Designing a minibinder against Structural protein 7

The surface that the binder covers on Structural protein 7 combines beta strands with loops rich in aromatic side chains. The 73-residue minibinder meets it mainly with its first helix and fourth strand. All structures and effects described here come from a computed model, and although plausible, they have not been verified by measurement.

Target sequence: MKYTVKLGDYWRVQPFSDVPLKLEHKENLPAIVTYCDSNTAYIYTDLEYQIGQKVSVGGYNISGKKFKLIELSITDFPVFETAQIVEKEDM

Starting binder: DEEIIKSIIDFIRFALEANGVPDDVELEILKVIEEDDTIYAYVYIEGRGTYVYAVDVDEDGENYPFRKIKIAN

Co-folded model of the target and the binder:
């Protein structure tokens, strides 16, 4: 499955190459996370999720309204409240 | 540690801004716990409740990554 995650429009996520997908910011999940743009990431995984599944970021803010992403997480408590899976595609 | 606490507050303010929350909302650090190189902060946010934020401390004393874990009532 390929999942499209919208991360919100306020802060600009900087390009990244290798971040984990975690469950509750703890255990790594079997997934590949790729950068799409400053508001969007892709998750490639065989795990089953629905559109609307909340996804949070872990990382830190940088001046100029930028965000350095260190991890994504499946969680009910996203730090960016609207961050969620918005699209899924069979592969 | 005063620097780490300030960094947690800054991250919370950053997140509140992203969520459209006014910048005059009061924050209160209720409790700070350190376990296994992770700092957990229990933070009351005026009008929203109590939340747990976490940050890992690396071997150079840098904080990575900031994240929100749960609501603590």
């Amino acid at each position: 499955m390929k999942y499209t995650v919208k991360l919100g429009d306020y802060w600009r996520v900087q390009p990244f190459s290798d971040v984990p997908l975690k469950l509750e910011h703890k255990e790594n999940l079997p997934a590949i996370v790729t950068y799409c743009d400053s508001n969007t990431a892709y998750i490639y995984t065989d795990l089953e999720y629905q559109i609307g599944q909340k996804v949070s970021v872990g990382g830190y803010n940088i001046s100029g309204k930028k965000f350095k992403l260190i991890e994504l997480s499946i969680t009910d408590f996203p730090v960016f409240e609207t961050a969620q899976i918005v699209e899924k595609e069979d592969m | 540690d005063e620097e780490i606490i300030k960094s947690i507050i800054d991250f919370i303010r950053f997140a509140l801004e992203a969520n459209g929350v006014p910048d005059d909302v009061e924050l209160e650090i209720l409790k700070v716990i350190e376990e296994d190189d992770t700092i957990y902060a229990y933070v009351y946010i005026e009008g929203r409740g109590t939340y747990v934020y976490a940050v890992d401390v690396d071997e150079d004393g840098e904080n990575y990554p900031f994240r929100k874990i749960k609501i603590a009532n």

At the outset, the helix sets F11, F14, E17, A18 and N19 against a target patch that includes Y10, W11, F67 and V79 through E81. On the fourth strand, binder F66 pairs backbone to backbone with target G59. Each design is compared with the template, meaning the best binder so far, and every mutation is in the binder.

1. All told, the E17Y and Y64D variant is predicted to bind the target much more weakly. In the template, E17 on the helix rests against target Y10, and Y64 on the fourth strand against target Y60. The variant cannot be placed reliably on the target. A bulky ring may crowd the first site, and a short, charged aspartate gives up aromatic contact at the second, but the two effects cannot be separated.

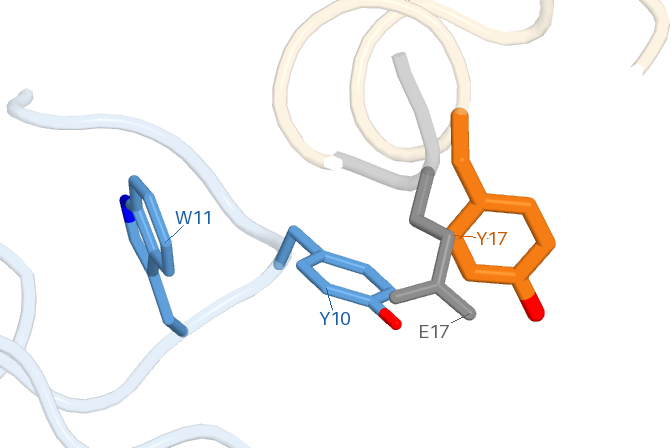
E17Y is shown with target Y10 and W11, with the old side chain in gray, the new one in orange and target residues in blue. The close-ups each come from a single predicted structure, whose polar contacts are dashed; the text counts only contacts that most of the models share.

2. Seemingly, the P65F variant's predicted affinity is lower than the template's. Proline on the fourth strand touches target G58, I70 and E71. Phenylalanine keeps these and adds target G59, but its neighbor F66 loses target Y60, and binder K68 loses target F77. In this setting, the larger ring may fit at its neighbors' expense.

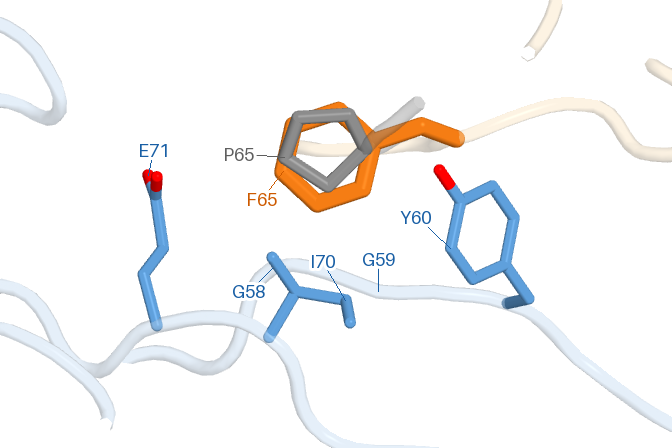
P65F is shown with target G58, G59, Y60, I70 and E71.

3. Variant E62N, modelled against the target, shows essentially no change in affinity. Neither glutamate nor asparagine at this fourth-strand position makes lasting contact with the target, so removing the charge probably matters little. Binder K68 again loses target F77, which suggests that this contact is dispensable. The starting binder remains the template.

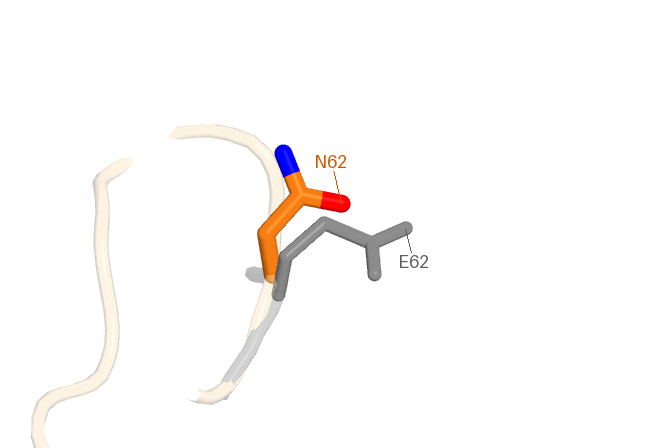
E62N is shown, with no target residue near enough to draw.

4. Relative to the template, A18Y is predicted to strongly disfavor complex formation. The alanine methyl group on the helix nestles among target Y10, W11 and F80, whereas the tyrosine variant finds no dependable binding position. The likely explanation is steric: a recess lined by aromatic rings may welcome a small nonpolar group yet lack room for another ring.

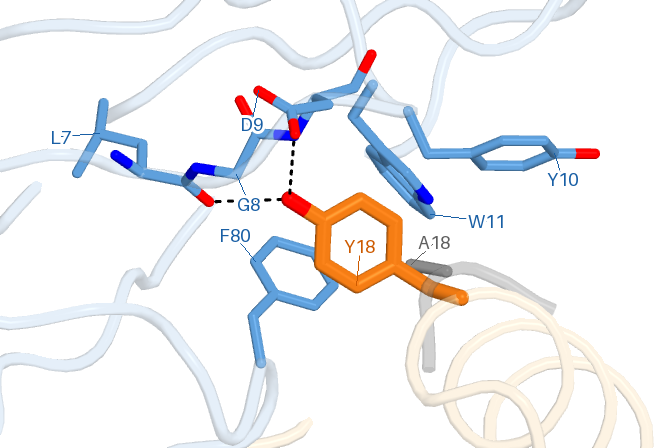
A18Y is shown with target residues including Y10, W11 and F80.

5. If N19R is introduced, binding is expected to weaken sharply. N19 on the helix lies against target E81 and hydrogen-bonds to the backbone of target V79 and E81. With arginine, the model settles on no clear complex. Although a positive charge looks attractive beside a glutamate, the long side chain probably cannot reproduce the short amide's backbone bonds.

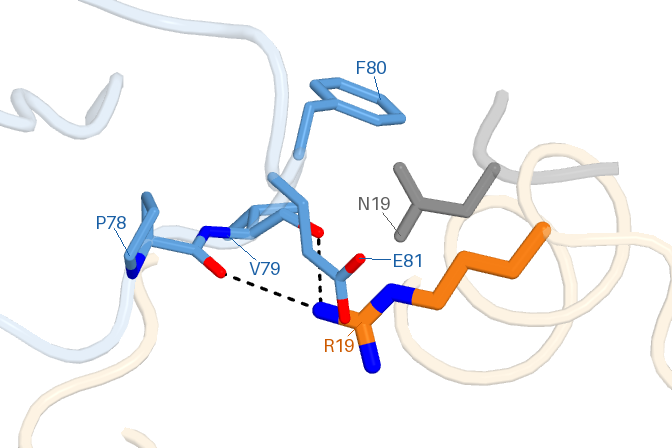
N19R is shown with target P78, V79, F80 and E81.

6. All told, the E62N and F66Y variant is predicted to bind more strongly. Position 62 still has no stable partner. Y66 retains the backbone bond to target G59 and the contact with target Y60, and now also presses against G59, while binder P65 loses target E71 and binder K68 loses target F77. Since E62N alone is neutral, the gain probably comes from tyrosine's closer fit, although the mutations could cooperate. Both enter the template.

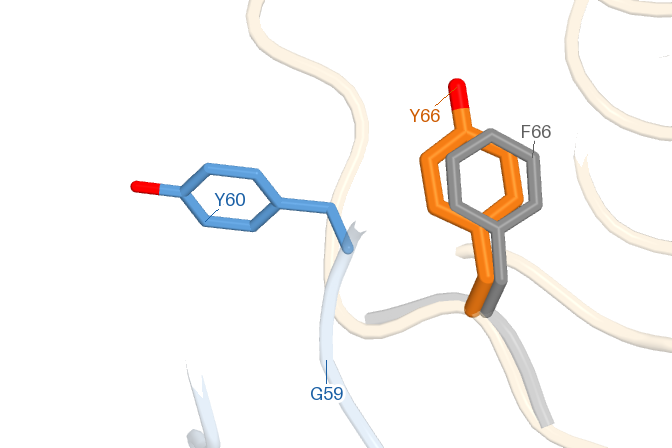
F66Y is shown with target G59 and Y60.

7. The D56M variant's computed affinity is far lower than the template's. Neither side chain at this third-strand position holds a target contact, so the effect appears indirect. Binder Y66 loses its bond to target G59 and its contact with target Y60, touching target H25 instead. New contacts elsewhere, including a salt bridge from binder K68 to target E81, apparently do not make up for the lost strand pairing.

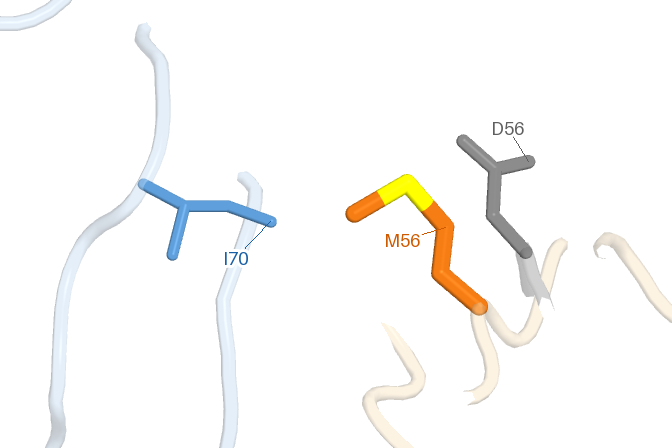
D56M is shown with target I70.

8. Variant R67E, modelled against the target, shows a large loss in affinity. Arginine on the fourth strand leans on target H25. Glutamate makes a backbone hydrogen bond to H25, touches target P78 and V79, and bonds to the backbone of V79. However, the whole binder shifts: F11 loses target V79, and F14 and A18 lose target F80. Local gains thus seem to cost the helix its nonpolar seat, and a carboxylate may be poorly suited to these surroundings.

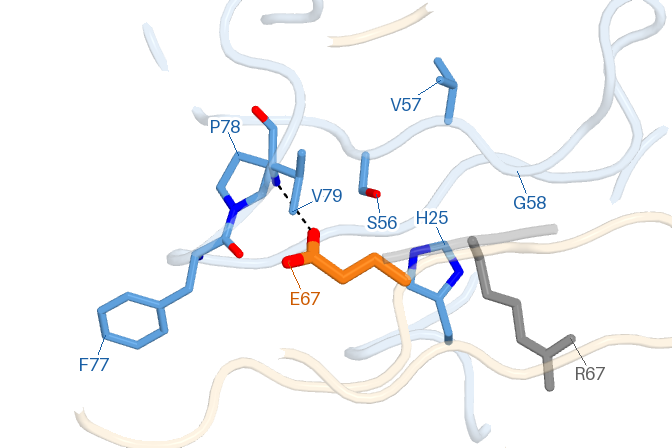
R67E is shown with target residues including H25, F77, P78 and V79.

9. Relative to the template, E17Y with R67S is predicted to greatly disfavor the complex. Template E17 both touches and hydrogen-bonds to target Y10, and R67 contacts target H25; the variant has no trustworthy placement. E17Y also appears in design 1, which casts suspicion on it, but it is never tested alone and serine may contribute.

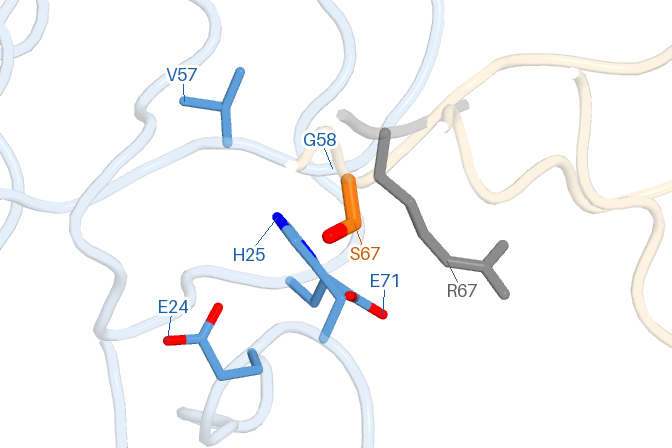
R67S is shown with target residues including E24 and H25, with the variant laid onto the earlier design's pose.

10. If P65R and I69V are introduced, binding is expected to weaken greatly. Both lie on the fourth strand, where P65 touches target G58 and I70, and I69 touches target H25. No convincing complex emerges. Placing a charge at a nonpolar contact and shortening a hydrophobic side chain could each be responsible.

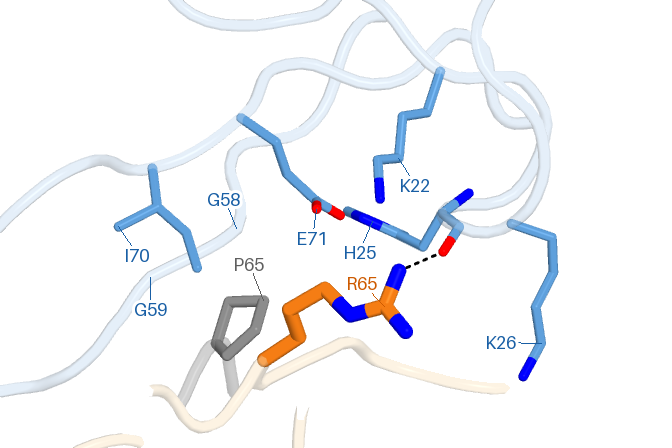
P65R is shown with target residues including G58, G59, I70 and E71.

11. All told, the P65I and K70E variant is predicted to bind more weakly. Proline's contacts with target G58 and I70 give way to isoleucine's faint brush with target G58 and G59. Further along the strand, lysine's marginal contact with target F77 disappears with glutamate, and helix residue F14 loses target F67. The interface appears looser, though neither mutation can be singled out.

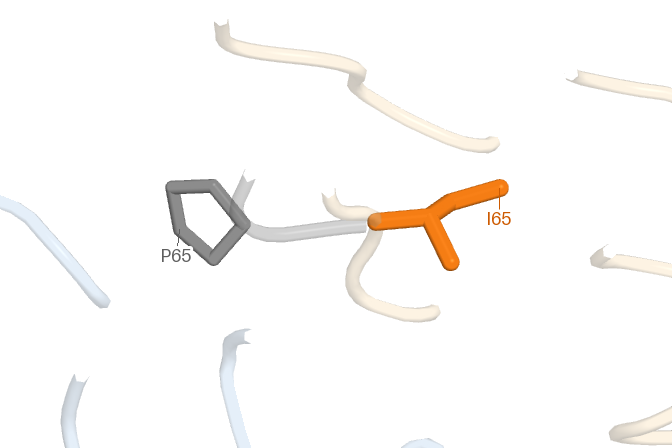
P65I is shown with the old binder laid onto the new pose and no target residue near enough to draw.

12. Seemingly, the P65F variant's predicted affinity is higher than that of the current template. Where proline touches target G58 and I70, phenylalanine takes over Y66's backbone bond to target G59 and its contact with target Y60. Binder Y64 moves onto target G58 and G59, binder D58 reaches target I70, and binder R67 leaves target H25. The strand appears to slide by one residue, into a pairing that proline, lacking an amide hydrogen, is ill equipped to make. The same mutation loses in design 2, so its benefit seems to depend on N62, Y66 or both. P65F joins the template.

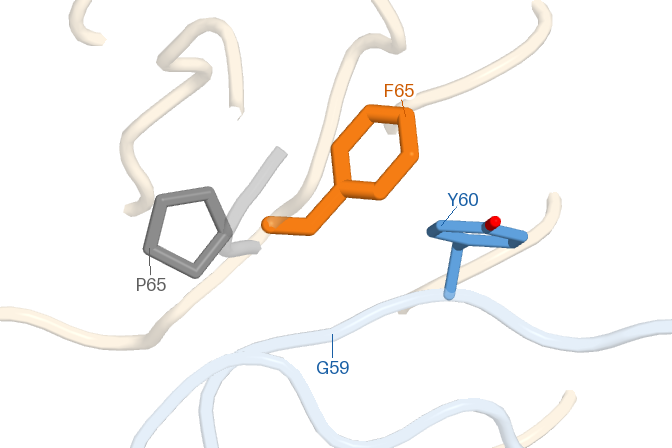
P65F is shown with target G59 and Y60, with the old binder laid onto the new pose.

13. Variant F65Y, modelled against the target, shows a steep loss in affinity. The backbone bond to target G59 and the contact with target Y60 vanish, leaving tyrosine only grazing target G58 and G59. The added hydroxyl may be hard to accommodate in the new strand alignment, even though the same substitution is accepted at position 66.

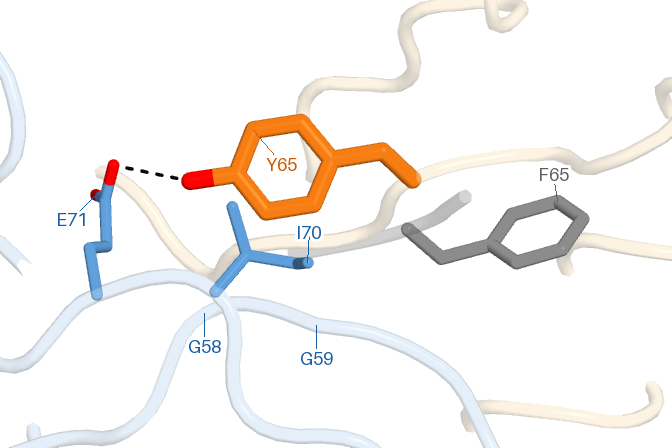
F65Y is shown with target G58, G59, I70 and E71, with the old binder laid onto the new pose.

14. Relative to the template, F14Y with A15S is predicted to strongly disfavor the complex. On the helix, F14 lies against target W11 and N61, and A15 against target F80. The model cannot dock the variant with any certainty. Each mutation adds a hydroxyl to a largely nonpolar contact, where shedding water may be costly, but their shares are unknown.

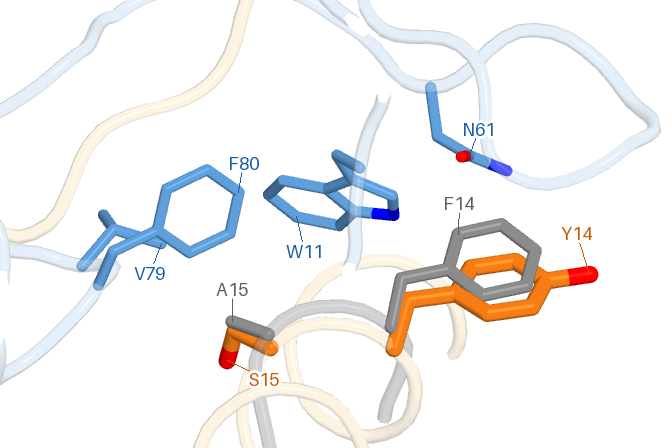
F14Y and A15S are shown with target W11, N61, V79 and F80.

15. If K70P is introduced, binding is expected to weaken severely. Lysine rests on target F77, probably through its hydrocarbon stem, and the proline variant has no well-defined binding position. Proline removes that reach and restricts the backbone, so it may also distort the end of the fourth strand.

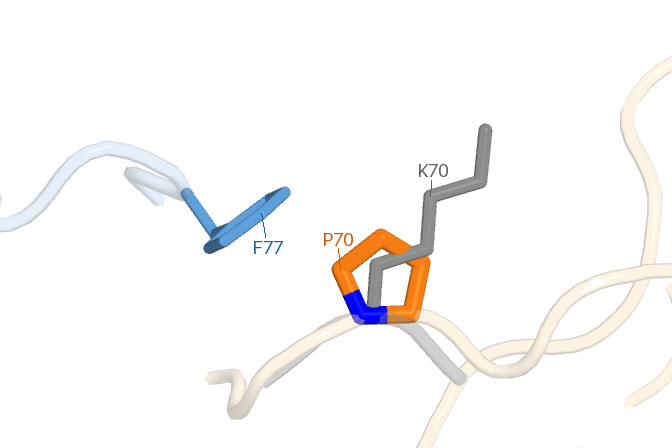
K70P is shown with target F77.

16. All told, the R67L variant is predicted to bind more strongly. In the current template, arginine touches target V79 and hydrogen-bonds to the backbone of target P78. Leucine lies against target F77 and V79, and its backbone bonds to target H25. Binder K68 loses a bond to the backbone of target E24, but target K26 gains a hydrogen bond from binder T38 and a salt bridge with binder D56. Glutamate also bonds to H25 in design 8, so leucine's advantage plausibly lies in its nonpolar fit. R67L is carried forward.

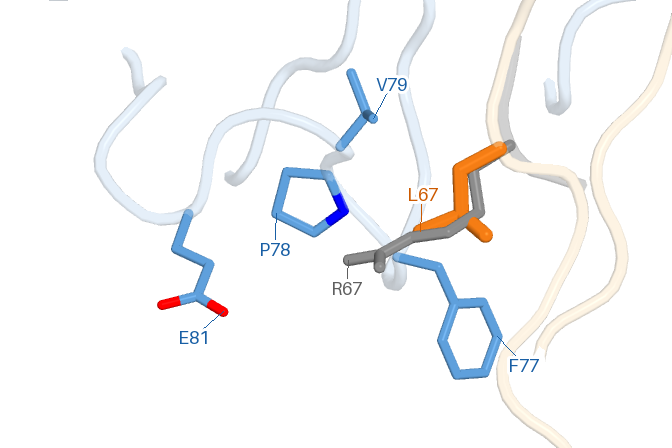
R67L is shown with target F77, P78, V79 and E81.

17. The N63Q variant's computed affinity is much lower than the template's. Asparagine and glutamine at this fourth-strand position both merely skim target Y60. The contacts do not explain why one extra methylene group costs so much.

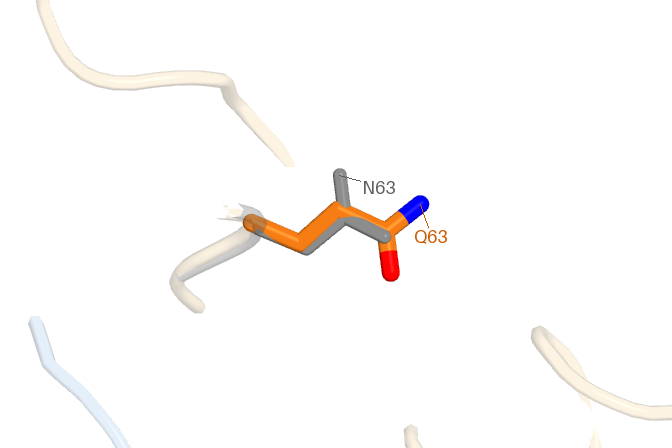
N63Q is shown, with no target residue near enough to draw.

18. Variant F11L, modelled against the target, shows a large loss in affinity. Phenylalanine on the helix contacts target F67 and V79, whereas leucine touches target Y60 instead. Binder F14 and A15 lose target F80, and binder T38 loses its bond to target K26, despite new contacts from the fourth strand to target G59 and Y60. The broad ring probably helps seat the whole helix in a way leucine cannot.

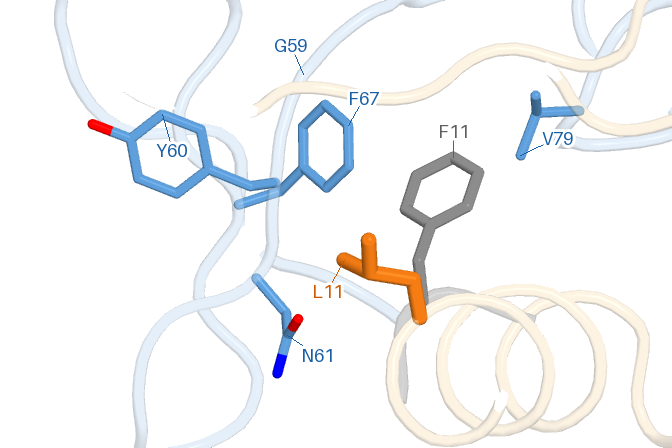
F11L is shown with target G59, Y60, N61, F67 and V79.

The best binder is design 16, which carries E62N, P65F, F66Y and R67L. Its interface is modelled with confidence, and it is predicted to bind far better than the starting binder.

Final binder: DEEIIKSIIDFIRFALEANGVPDDVELEILKVIEEDDTIYAYVYIEGRGTYVYAVDVDEDGNNYFYLKIKIAN

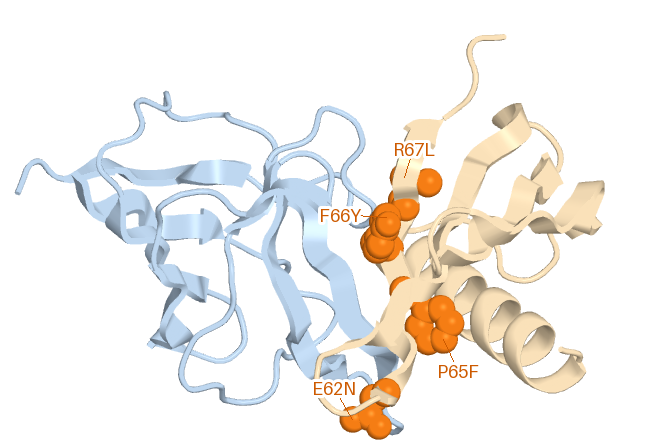
The final complex is shown with the target in pale blue, the binder in pale orange and the side chains that differ from the start as orange spheres.

On the binder's helix, the predictions favor phenylalanine at 11 against target F67 and V79, and a small side chain at 18 beside target Y10 and F80. They also favor the short amide of N19, which bonds to the target backbone. F14, A15 and E17 contact the same aromatic patch and appear worth keeping, although they are changed only in paired mutations.

On the fourth strand, the predictions favor backbone pairing with target G59, made by F65 when N62 and Y66 are present, with Y64 lying alongside. Nonpolar L67 suits target F77 and V79, while I69 and K70 also cover F77. On neighboring strands, T38 and D56 offer polar partners to target K26. The changes to avoid are bulk at 18, arginine at 19, tyrosine at 65, glutamate at 67, proline at 70, and the D56M and N63Q mutations. Added contacts are not predicted to help when they displace the helix or break the strand pairing.